Biochemist: What is the target, and where is the site?

Structural biologist: It is a bacterial GIY-YIG domain-containing protein, possibly just one domain of it. The site is mostly loops, with a little helix and strand. Every structure and binding effect here is computed, not measured.

Biochemist: The target sequence is: MEYYVYIIYNEVHDKYYIGQTYSLEKRITEHNLGLSKYTSKYIGGWKMIYSEKFQTREDAMKRERFLKKQKSKNFYRKLANQFMGN

The starting binder, a nanobody, is: QVQLVESGGGLVQPGGSLRLSCAASGFTFSSASMNWYRQVPGQGLEWVTSITKTGRTFYADSVKGRFTVSRDNPKSTVSLQMNSLKPEDTGVYYCMAYQKGGGPKRHWGQGTQVTVSS

Computed backbone of the complex, before any changes:
Amino acid sequence: MEYYVYIIYNEVHDKYYIGQTYSLEKRITEHNLGLSKYTSKYIGGWKMIYSEKFQTREDAMKRERFLKKQKSKNFYRKLANQFMGN
Amino acid sequence: QVQLVESGGGLVQPGGSLRLSCAASGFTFSSASMNWYRQVPGQGLEWVTSITKTGRTFYADSVKGRFTVSRDNPKSTVSLQMNSLKPEDTGVYYCMAYQKGGGPKRHWGQGTQVTVSS
């Protein structure tokens, strides 16, 4: 089973959210429909700006915790820029 | 009680234009942020654009420069002008009103079909 760690960005509110999922498509849809507790308080579109695939849930959870600990818009923006292209 | 009714969808050739409208009733329109979403075949629901209660506008990267959202508070309507349409713009377009407060926060229309095909 494939595990993804991702970062989504909401341009309307200038907010980042880090999560883990087995399906990027299903998860982004849930966020945009307001079906996730944290992100449901924001309007506008959530965009997938970063994703990273893992073979084990344990490794994905470690990566997710690392990204969440950064708590830095500059860090997430820099990471996303490298991911979206050079 | 809350009602959002989309209109203006249809069949158009690539490069063409359409103007969608969303008529709202049953809530204080001027206090809501208005949003357009689309259901694209094979891709789930996609955010397209938002316009805040103060008139600030935001667009998905895929539509910037081609789509323009506007609102008319006296008429309780939000409009979406879609220019330079592409096949990938095909989908069902939904209007969504968002209010922060004590009542239900999101209200969805039933959608209007946009088909861009050569």
């Amino acid at each position: 089973m494939e595990y993804y760690v991702y970062i989504i960005y909401n341009e309307v509110h200038d907010k980042y959210y880090i999560g883990q999922t087995y399906s990027l498509e299903k998860r982004i849809t849930e966020h945009n429909l307001g079906l996730s507790k944290y992100t449901s308080k924001y309007i506008g579109g959530w965009k997938m700006i970063y994703s990273e695939k893992f073979q084990t849930r344990e490794d994905a959870m470690k990566r997710e915790r690392f990204l969440k600990k950064q708590k830095s818009k500059n860090f997430y923006r820099k990471l996303a820029n490298q991911f979206m292209g050079n | 009680q809350v009602q959002l009714v989309e209109s203006g969808g249809g069949l158009v050739q690539p490069g063409g234009s359409l103007r969608l409208s969303c008529a709202a009733s049953g809530f204080t329109f001027s206090s809501a942020s208005m949003n357009w979403y689309r259901q694209v075949p094979g891709q789930g629901l996609e955010w397209v654009t938002s316009i805040t209660k103060t008139g600030r506008t935001f667009y998905a990267d895929s539509v910037k420069g081609r789509f323009t959202v506007s609102r008319d508070n006296p008429k309780s309507t939000v409009s979406l002008q879609m220019n330079s349409l592409k096949p990938e713009d095909t989908g069902v377009y939904y209007c969504m009103a968002y209010q922060k407060g004590g009542g239900p926060k999101r209200h969805w229309g039933q959608g209007t079909q946009v088909t861009v095909s050569s």

Numbering runs sequentially along each chain, without an antibody scheme. How does Y59L+Y98I+R106E compare with the start in affinity?

Structural biologist: Binder Tyr59 is in CDR2, and Tyr98 and Arg106 are in CDR3. The start has no reliable pose, so their contacts are unknown. The variant is predicted to fall short, and its own placement is too uncertain to say why.

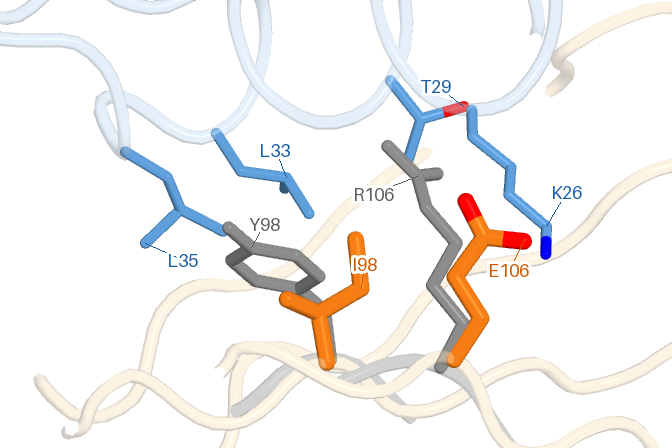
R106E and Y98I near target Lys26, Thr29 and Leu33, with the old binder overlaid on the new pose, old side chains gray, new ones orange and target residues blue. These views use one predicted model apiece and draw its polar contacts as dashes; the text goes by what most predictions agree on, which may be fewer bonds.

Biochemist: Would binding suffer with N35S+F58K+Y59D?

Structural biologist: These replace Asn35 in CDR1 and two CDR2 aromatics, none with known partners. Yes, predicted binding suffers. No dependable pose emerges to explain it.

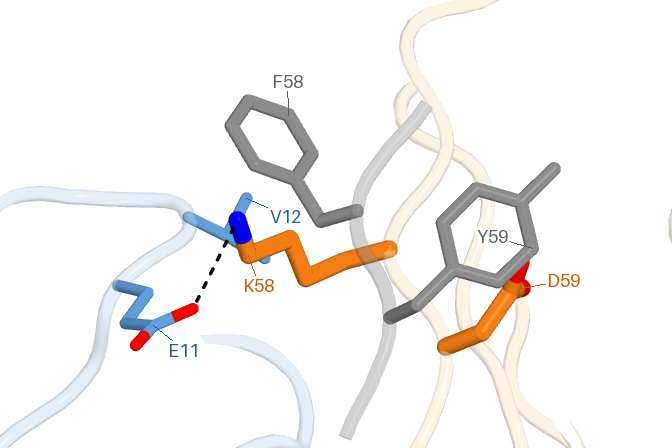
F58K and Y59D near target Glu11 and Val12.

Biochemist: Does R106Y improve affinity?

Structural biologist: It swaps that unplaced, positive arginine for an aromatic ring. No, computed affinity drops, and the docking stays uncertain.

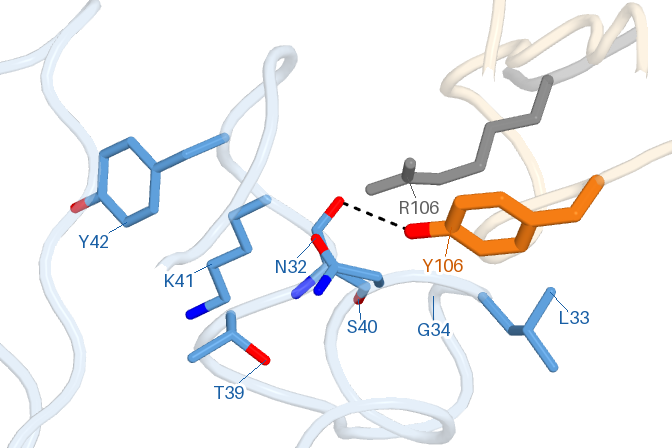
R106Y near target Gly34, Ser40 and Lys41.

Biochemist: How does N35V compare?

Structural biologist: Polar Asn35, still without a defined partner, becomes small and hydrophobic. It is predicted to trail the start, with no trustworthy contacts to interpret.

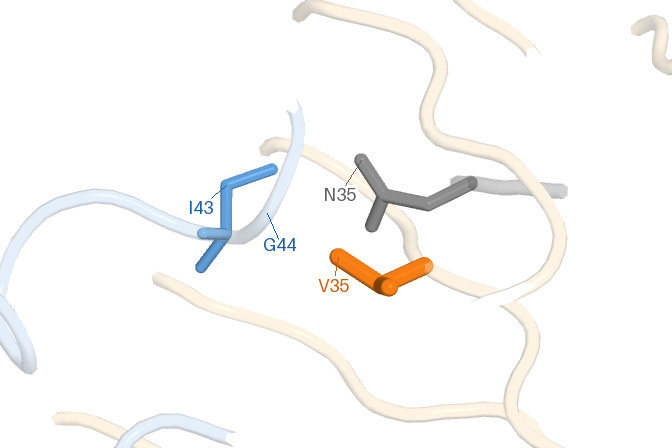
N35V near target Ile43 and Gly44.

Biochemist: Would N35Y+F58Y+R106Q hurt binding?

Structural biologist: That puts tyrosines in CDR1 and CDR2 and removes a CDR3 charge, all where contacts are unknown. Yes, modelled binding weakens, and the pose remains unresolved.

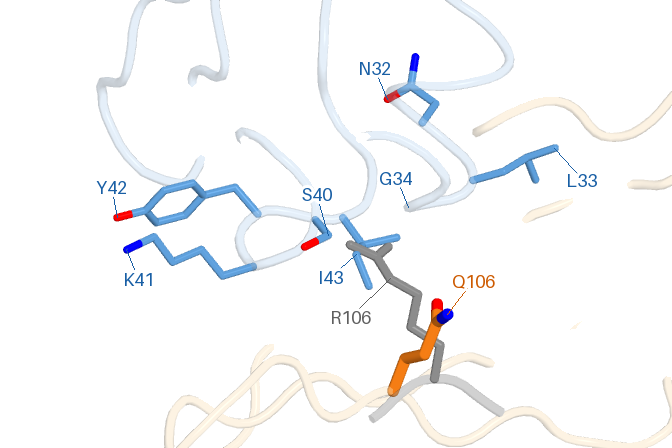
R106Q near target Gly34, Ser40 and Ile43.

Biochemist: Does R106F raise affinity?

Structural biologist: Here the same arginine becomes a wholly nonpolar ring. No, expected affinity falls. Again there is no settled interface to supply a reason.

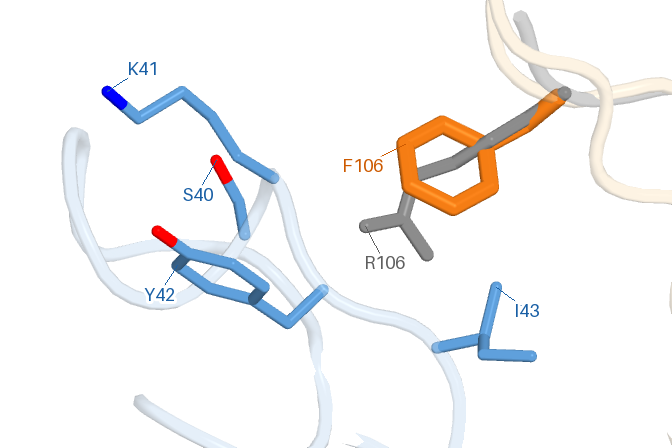
R106F near target Ser40, Lys41 and Ile43, with the old binder overlaid on the new pose.

Biochemist: How does N35L+F58G+Y98N compare?

Structural biologist: It changes one unplaced residue in each CDR, removing two aromatic rings. It is predicted to outperform the start and becomes the running best. A credible pose appears: binder Leu35 and Asn98 both pack against target Ile43, while Gly58 grazes target Glu11 and Val12. Leucine suits a hydrophobic partner, and losing the rings may let the surfaces approach, but no single mutation can take the credit.

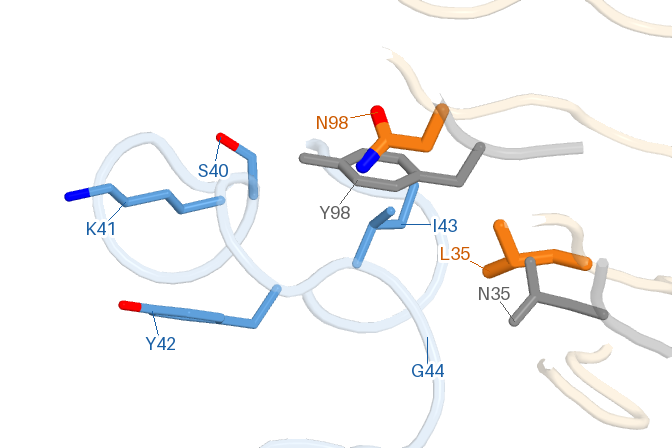
Y98N and N35L near target Lys41, Ile43 and Gly44.

Biochemist: Would binding suffer with G58M?

Structural biologist: Binder Gly58 only brushes target Glu11 and Val12. Yes, predicted binding suffers, and the pose becomes unreliable. There may be no room for a long side chain, or CDR2 may need glycine's flexibility.

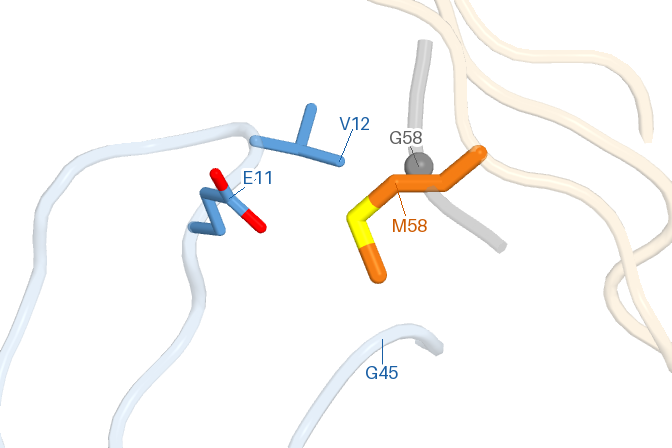
G58M near target Glu11, Val12 and Gly45.

Biochemist: Does T52N improve affinity?

Structural biologist: Thr52, in CDR2, makes slight contact with target Val12 and His13. Yes, computed affinity improves, and the mutation is kept. Asn52 packs against Val12 and hydrogen-bonds to its backbone, probably because the amide reaches farther than threonine's hydroxyl. Binder Ser50 also settles against Val12, and Asn98 gains a hydrogen bond to the backbone of target Lys41, though Arg106 loses one to target Gly34.

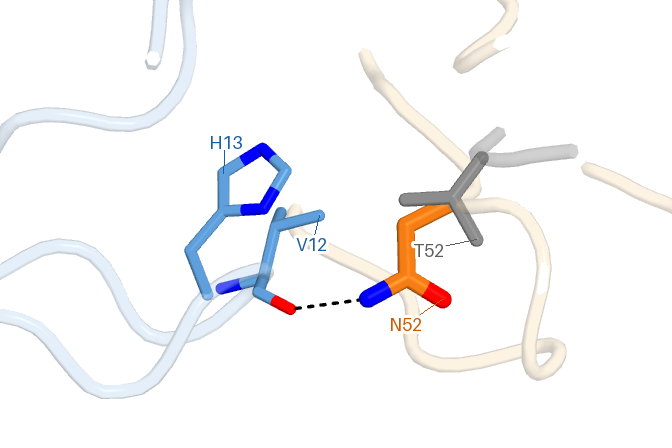
T52N near target Val12 and His13.

Biochemist: How does S50Y compare with the running best?

Structural biologist: Ser50, also in CDR2, rests against target Val12. The variant is predicted to fall far short. It has no dependable pose, which suggests that a large ring cannot fit where serine does.

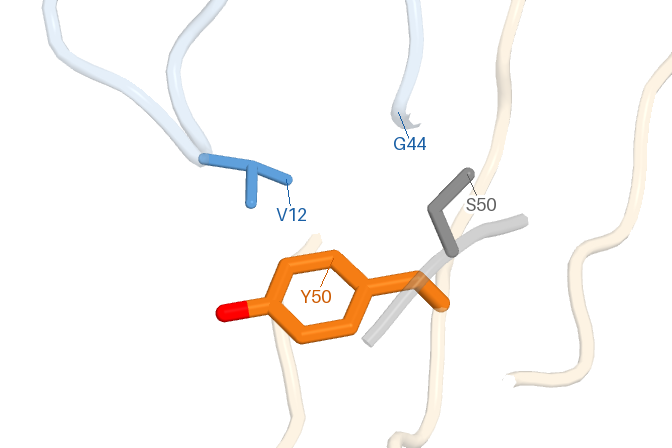
S50Y near target Val12 and Gly44.

Biochemist: Would R56S cost any binding?

Structural biologist: Arg56, in CDR2, hydrogen-bonds to the backbones of target Glu11 and Val12 and packs against Val12. Yes, modelled binding suffers badly. Ser56 merely skims Val12, and binder Arg106 regaining its bond to target Gly34 does not compensate. Serine probably lacks the reach, and perhaps the positive charge, that suits this acidic loop.

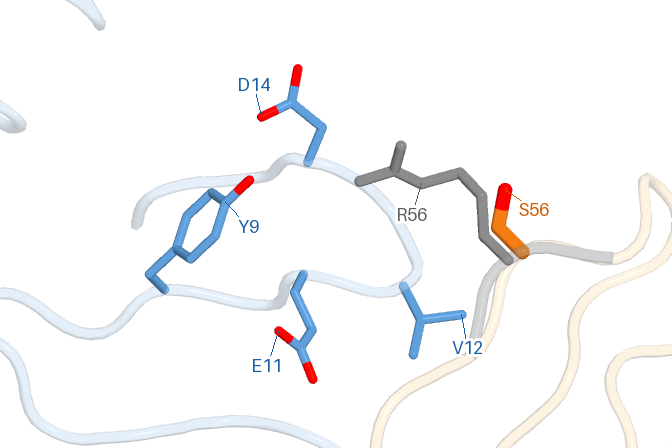
R56S near target Glu11, Val12 and Asp14.

Biochemist: Does R106Y improve affinity in this background?

Structural biologist: Binder Arg106 now hydrogen-bonds to the backbone of target Ser40 and lies against Ile43. Yes, predicted affinity improves, and Tyr106 is carried forward. It preserves both interactions and adds packing on target Gly34, while binder Pro104 comes to rest on target Ser40 and Lys41. The ring seems to fit this surface more snugly. The same mutation hurt the starting design, so its value apparently depends on the surrounding interface.

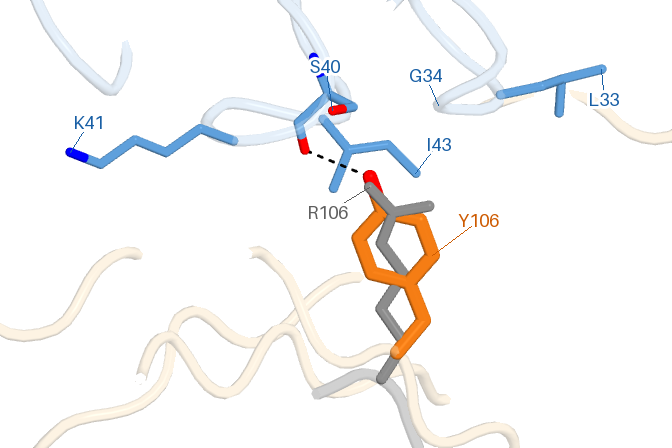
R106Y near target Gly34, Ser40 and Ile43.

Biochemist: How does K53D compare?

Structural biologist: Lys53, in CDR2, has no lasting contact with the target. The variant is predicted to match the running best closely and is not kept. Asp53 finds no partner either, which may be why reversing the charge matters little. Binder Lys100 and Pro104 lose their packing on target Lys41 without evident cost.

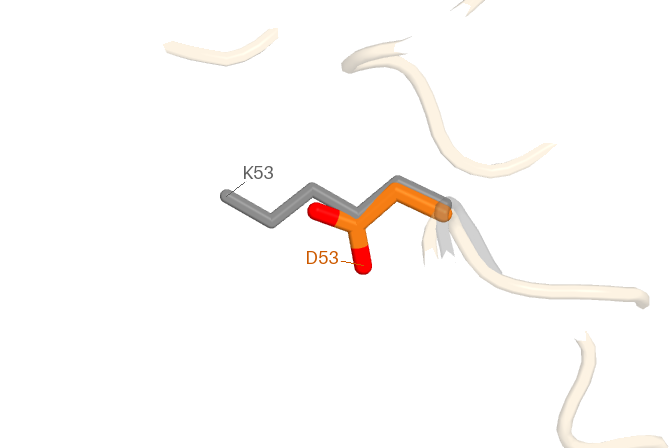
K53D, with no target residue close enough to be drawn.

Biochemist: Would binding suffer with L35W+S50Y+Y106M?

Structural biologist: Binder Leu35 touches target Ile43, and Ser50 touches Val12. Tyr106 lies against target Gly34 and Ile43 and bonds to the Ser40 backbone. Yes, expected binding suffers severely, and no reliable pose survives. Crowding is plausible, but S50Y was very damaging alone, so the other two mutations cannot be judged separately.

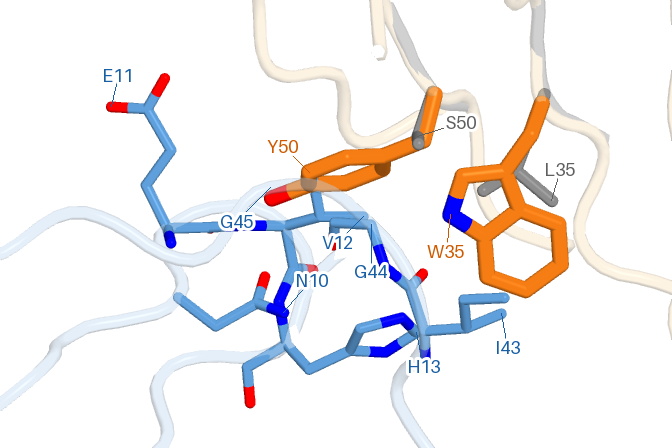
S50Y and L35W near target Val12, Ile43 and Gly44, with the variant overlaid on the earlier design's pose.

Biochemist: Does S33T+K53D+R56K raise affinity?

Structural biologist: Ser33, in CDR1, grazes target His13, Lys53 has no steady partner, and Arg56 bonds to the backbones of target Glu11 and Val12. Yes, computed affinity rises, and all three are kept. Thr33 packs against His13, perhaps through its extra methyl group, while Asp53 stays free. Lys56 only brushes Glu11 and Val12, and binder Lys100 and Pro104 again leave target Lys41.

So the arginine's hydrogen bonds are dispensable in this combination. Lysine retains length and charge, which serine did not, and that may be what counts. The gain cannot be assigned to any one mutation.

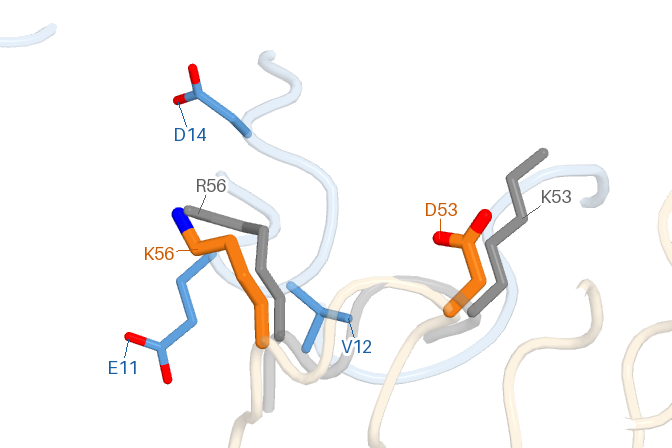
R56K and K53D, with target Glu11, Val12 and Asp14.

Biochemist: How does G58M compare with this running best?

Structural biologist: Binder Gly58 still sits lightly against target Glu11 and Val12. The variant is predicted to fall far short, and once more the pose is uncertain. The same direction in two backgrounds supports a need for little bulk or a flexible backbone here.

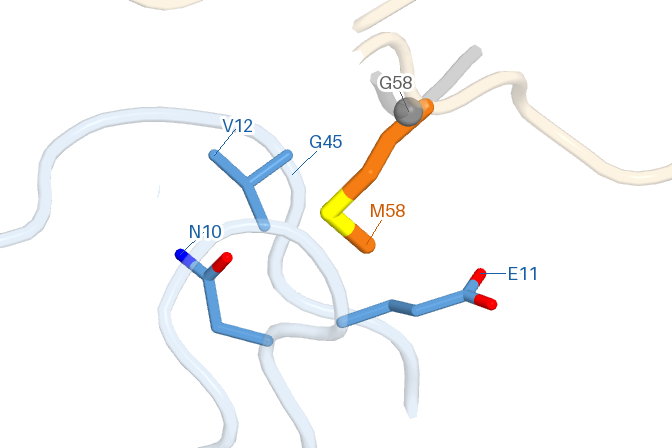
G58M near target Asn10, Glu11, Val12 and Gly45.

Biochemist: Would Y106F weaken binding?

Structural biologist: Binder Tyr106 hydrogen-bonds to the backbone of target Ser40 and packs against Ile43. Yes, modelled binding weakens sharply. Phe106 touches both residues but makes no hydrogen bond, and binder Pro104 slips off Ser40. Since only a hydroxyl is removed, that polar group probably helps hold CDR3 in place.

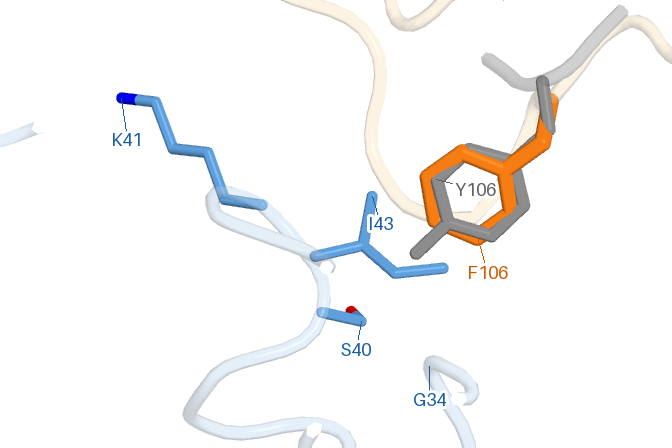
Y106F near target Gly34, Ser40 and Ile43.

Biochemist: Does Y106W improve affinity?

Structural biologist: It replaces the same tyrosine, with its Ser40 bond and Ile43 packing. No, predicted affinity drops steeply. Trp106 keeps the hydrogen bond and packs against target Gly34, Ser40 and Ile43, so its own contacts do not explain the drop. However, Tyr37 in the binder's framework loses touch with Ile43. The larger ring may disturb its neighbours, making size as important as hydrogen bonding.

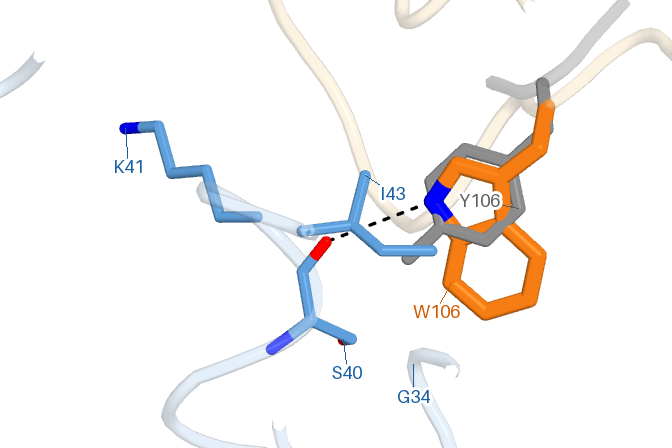
Y106W near target Gly34, Ser40, Lys41 and Ile43.

Biochemist: How does S50N+G101N+P104L compare?

Structural biologist: Binder Ser50 lies against target Val12. In CDR3, Gly101 skims target Lys41 and Pro104 rests on Ser40. The variant is predicted to fall short. Asn50 and Leu104 keep their partners, while Asn101 has no steady one. Binder Leu35 shifts from target Ile43 to Gly44, Tyr37 also leaves Ile43, and binder Trp47 picks up target Asn32 and Lys47. Looser packing around Ile43 may be the cost, though the responsible mutation is unclear.

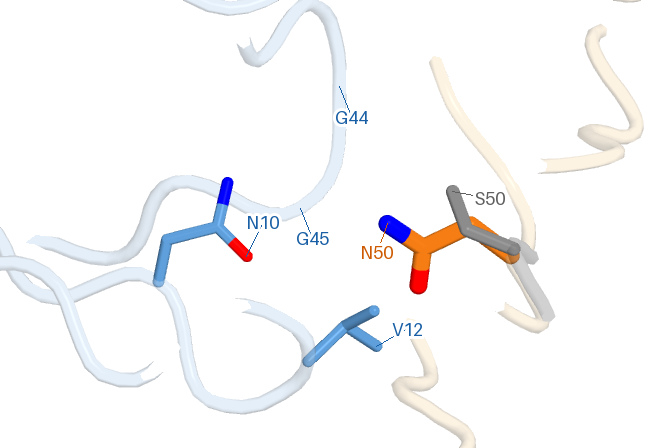
S50N near target Val12, Gly44 and Gly45.

Biochemist: Which design is best overall?

Structural biologist: The one from round 15, carrying S33T+N35L+T52N+K53D+R56K+F58G+Y98N+R106Y. It is predicted to bind far better than the start, with a confidently modelled interface.

Its sequence is: QVQLVESGGGLVQPGGSLRLSCAASGFTFSSATMLWYRQVPGQGLEWVTSINDTGKTGYADSVKGRFTVSRDNPKSTVSLQMNSLKPEDTGVYYCMANQKGGGPKYHWGQGTQVTVSS

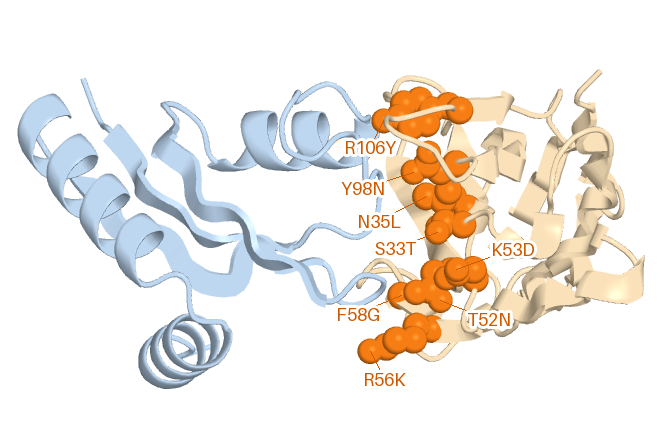
The whole final complex, with the target pale blue, the binder pale orange and side chains that differ from the start as orange spheres.

Biochemist: What does this target want from a binder?

Structural biologist: The predictions favor close packing around target Ile43, supplied by binder Leu35, Tyr37, Met96, Asn98 and Tyr106. They also favor polar side chains that can reach the target's backbone: binder Asn52 bonds to Val12, Tyr37 to Asn32, Asn98 to Lys41 and Tyr106 to Ser40. Small residues fit alongside, with binder Thr33 on target His13, Ser50 on Val12 and Pro104 on Ser40.

The framework contributes too. Binder Tyr37 and Leu45 cover target Leu33, and Trp47 lies over Gly44 and Gly45. Target Lys47 forms a salt bridge with binder Asp61 and a hydrogen bond with the backbone of Tyr59, although binder Lys64 puts a like charge nearby.

On the binder, the predictions favor a long, positive residue at 56 and tyrosine at 106, while 53 tolerates either charge. They argue against bulk at 50 or 58, serine at 56, removing the hydroxyl or enlarging the ring at 106, and changes that loosen the packing around target Ile43.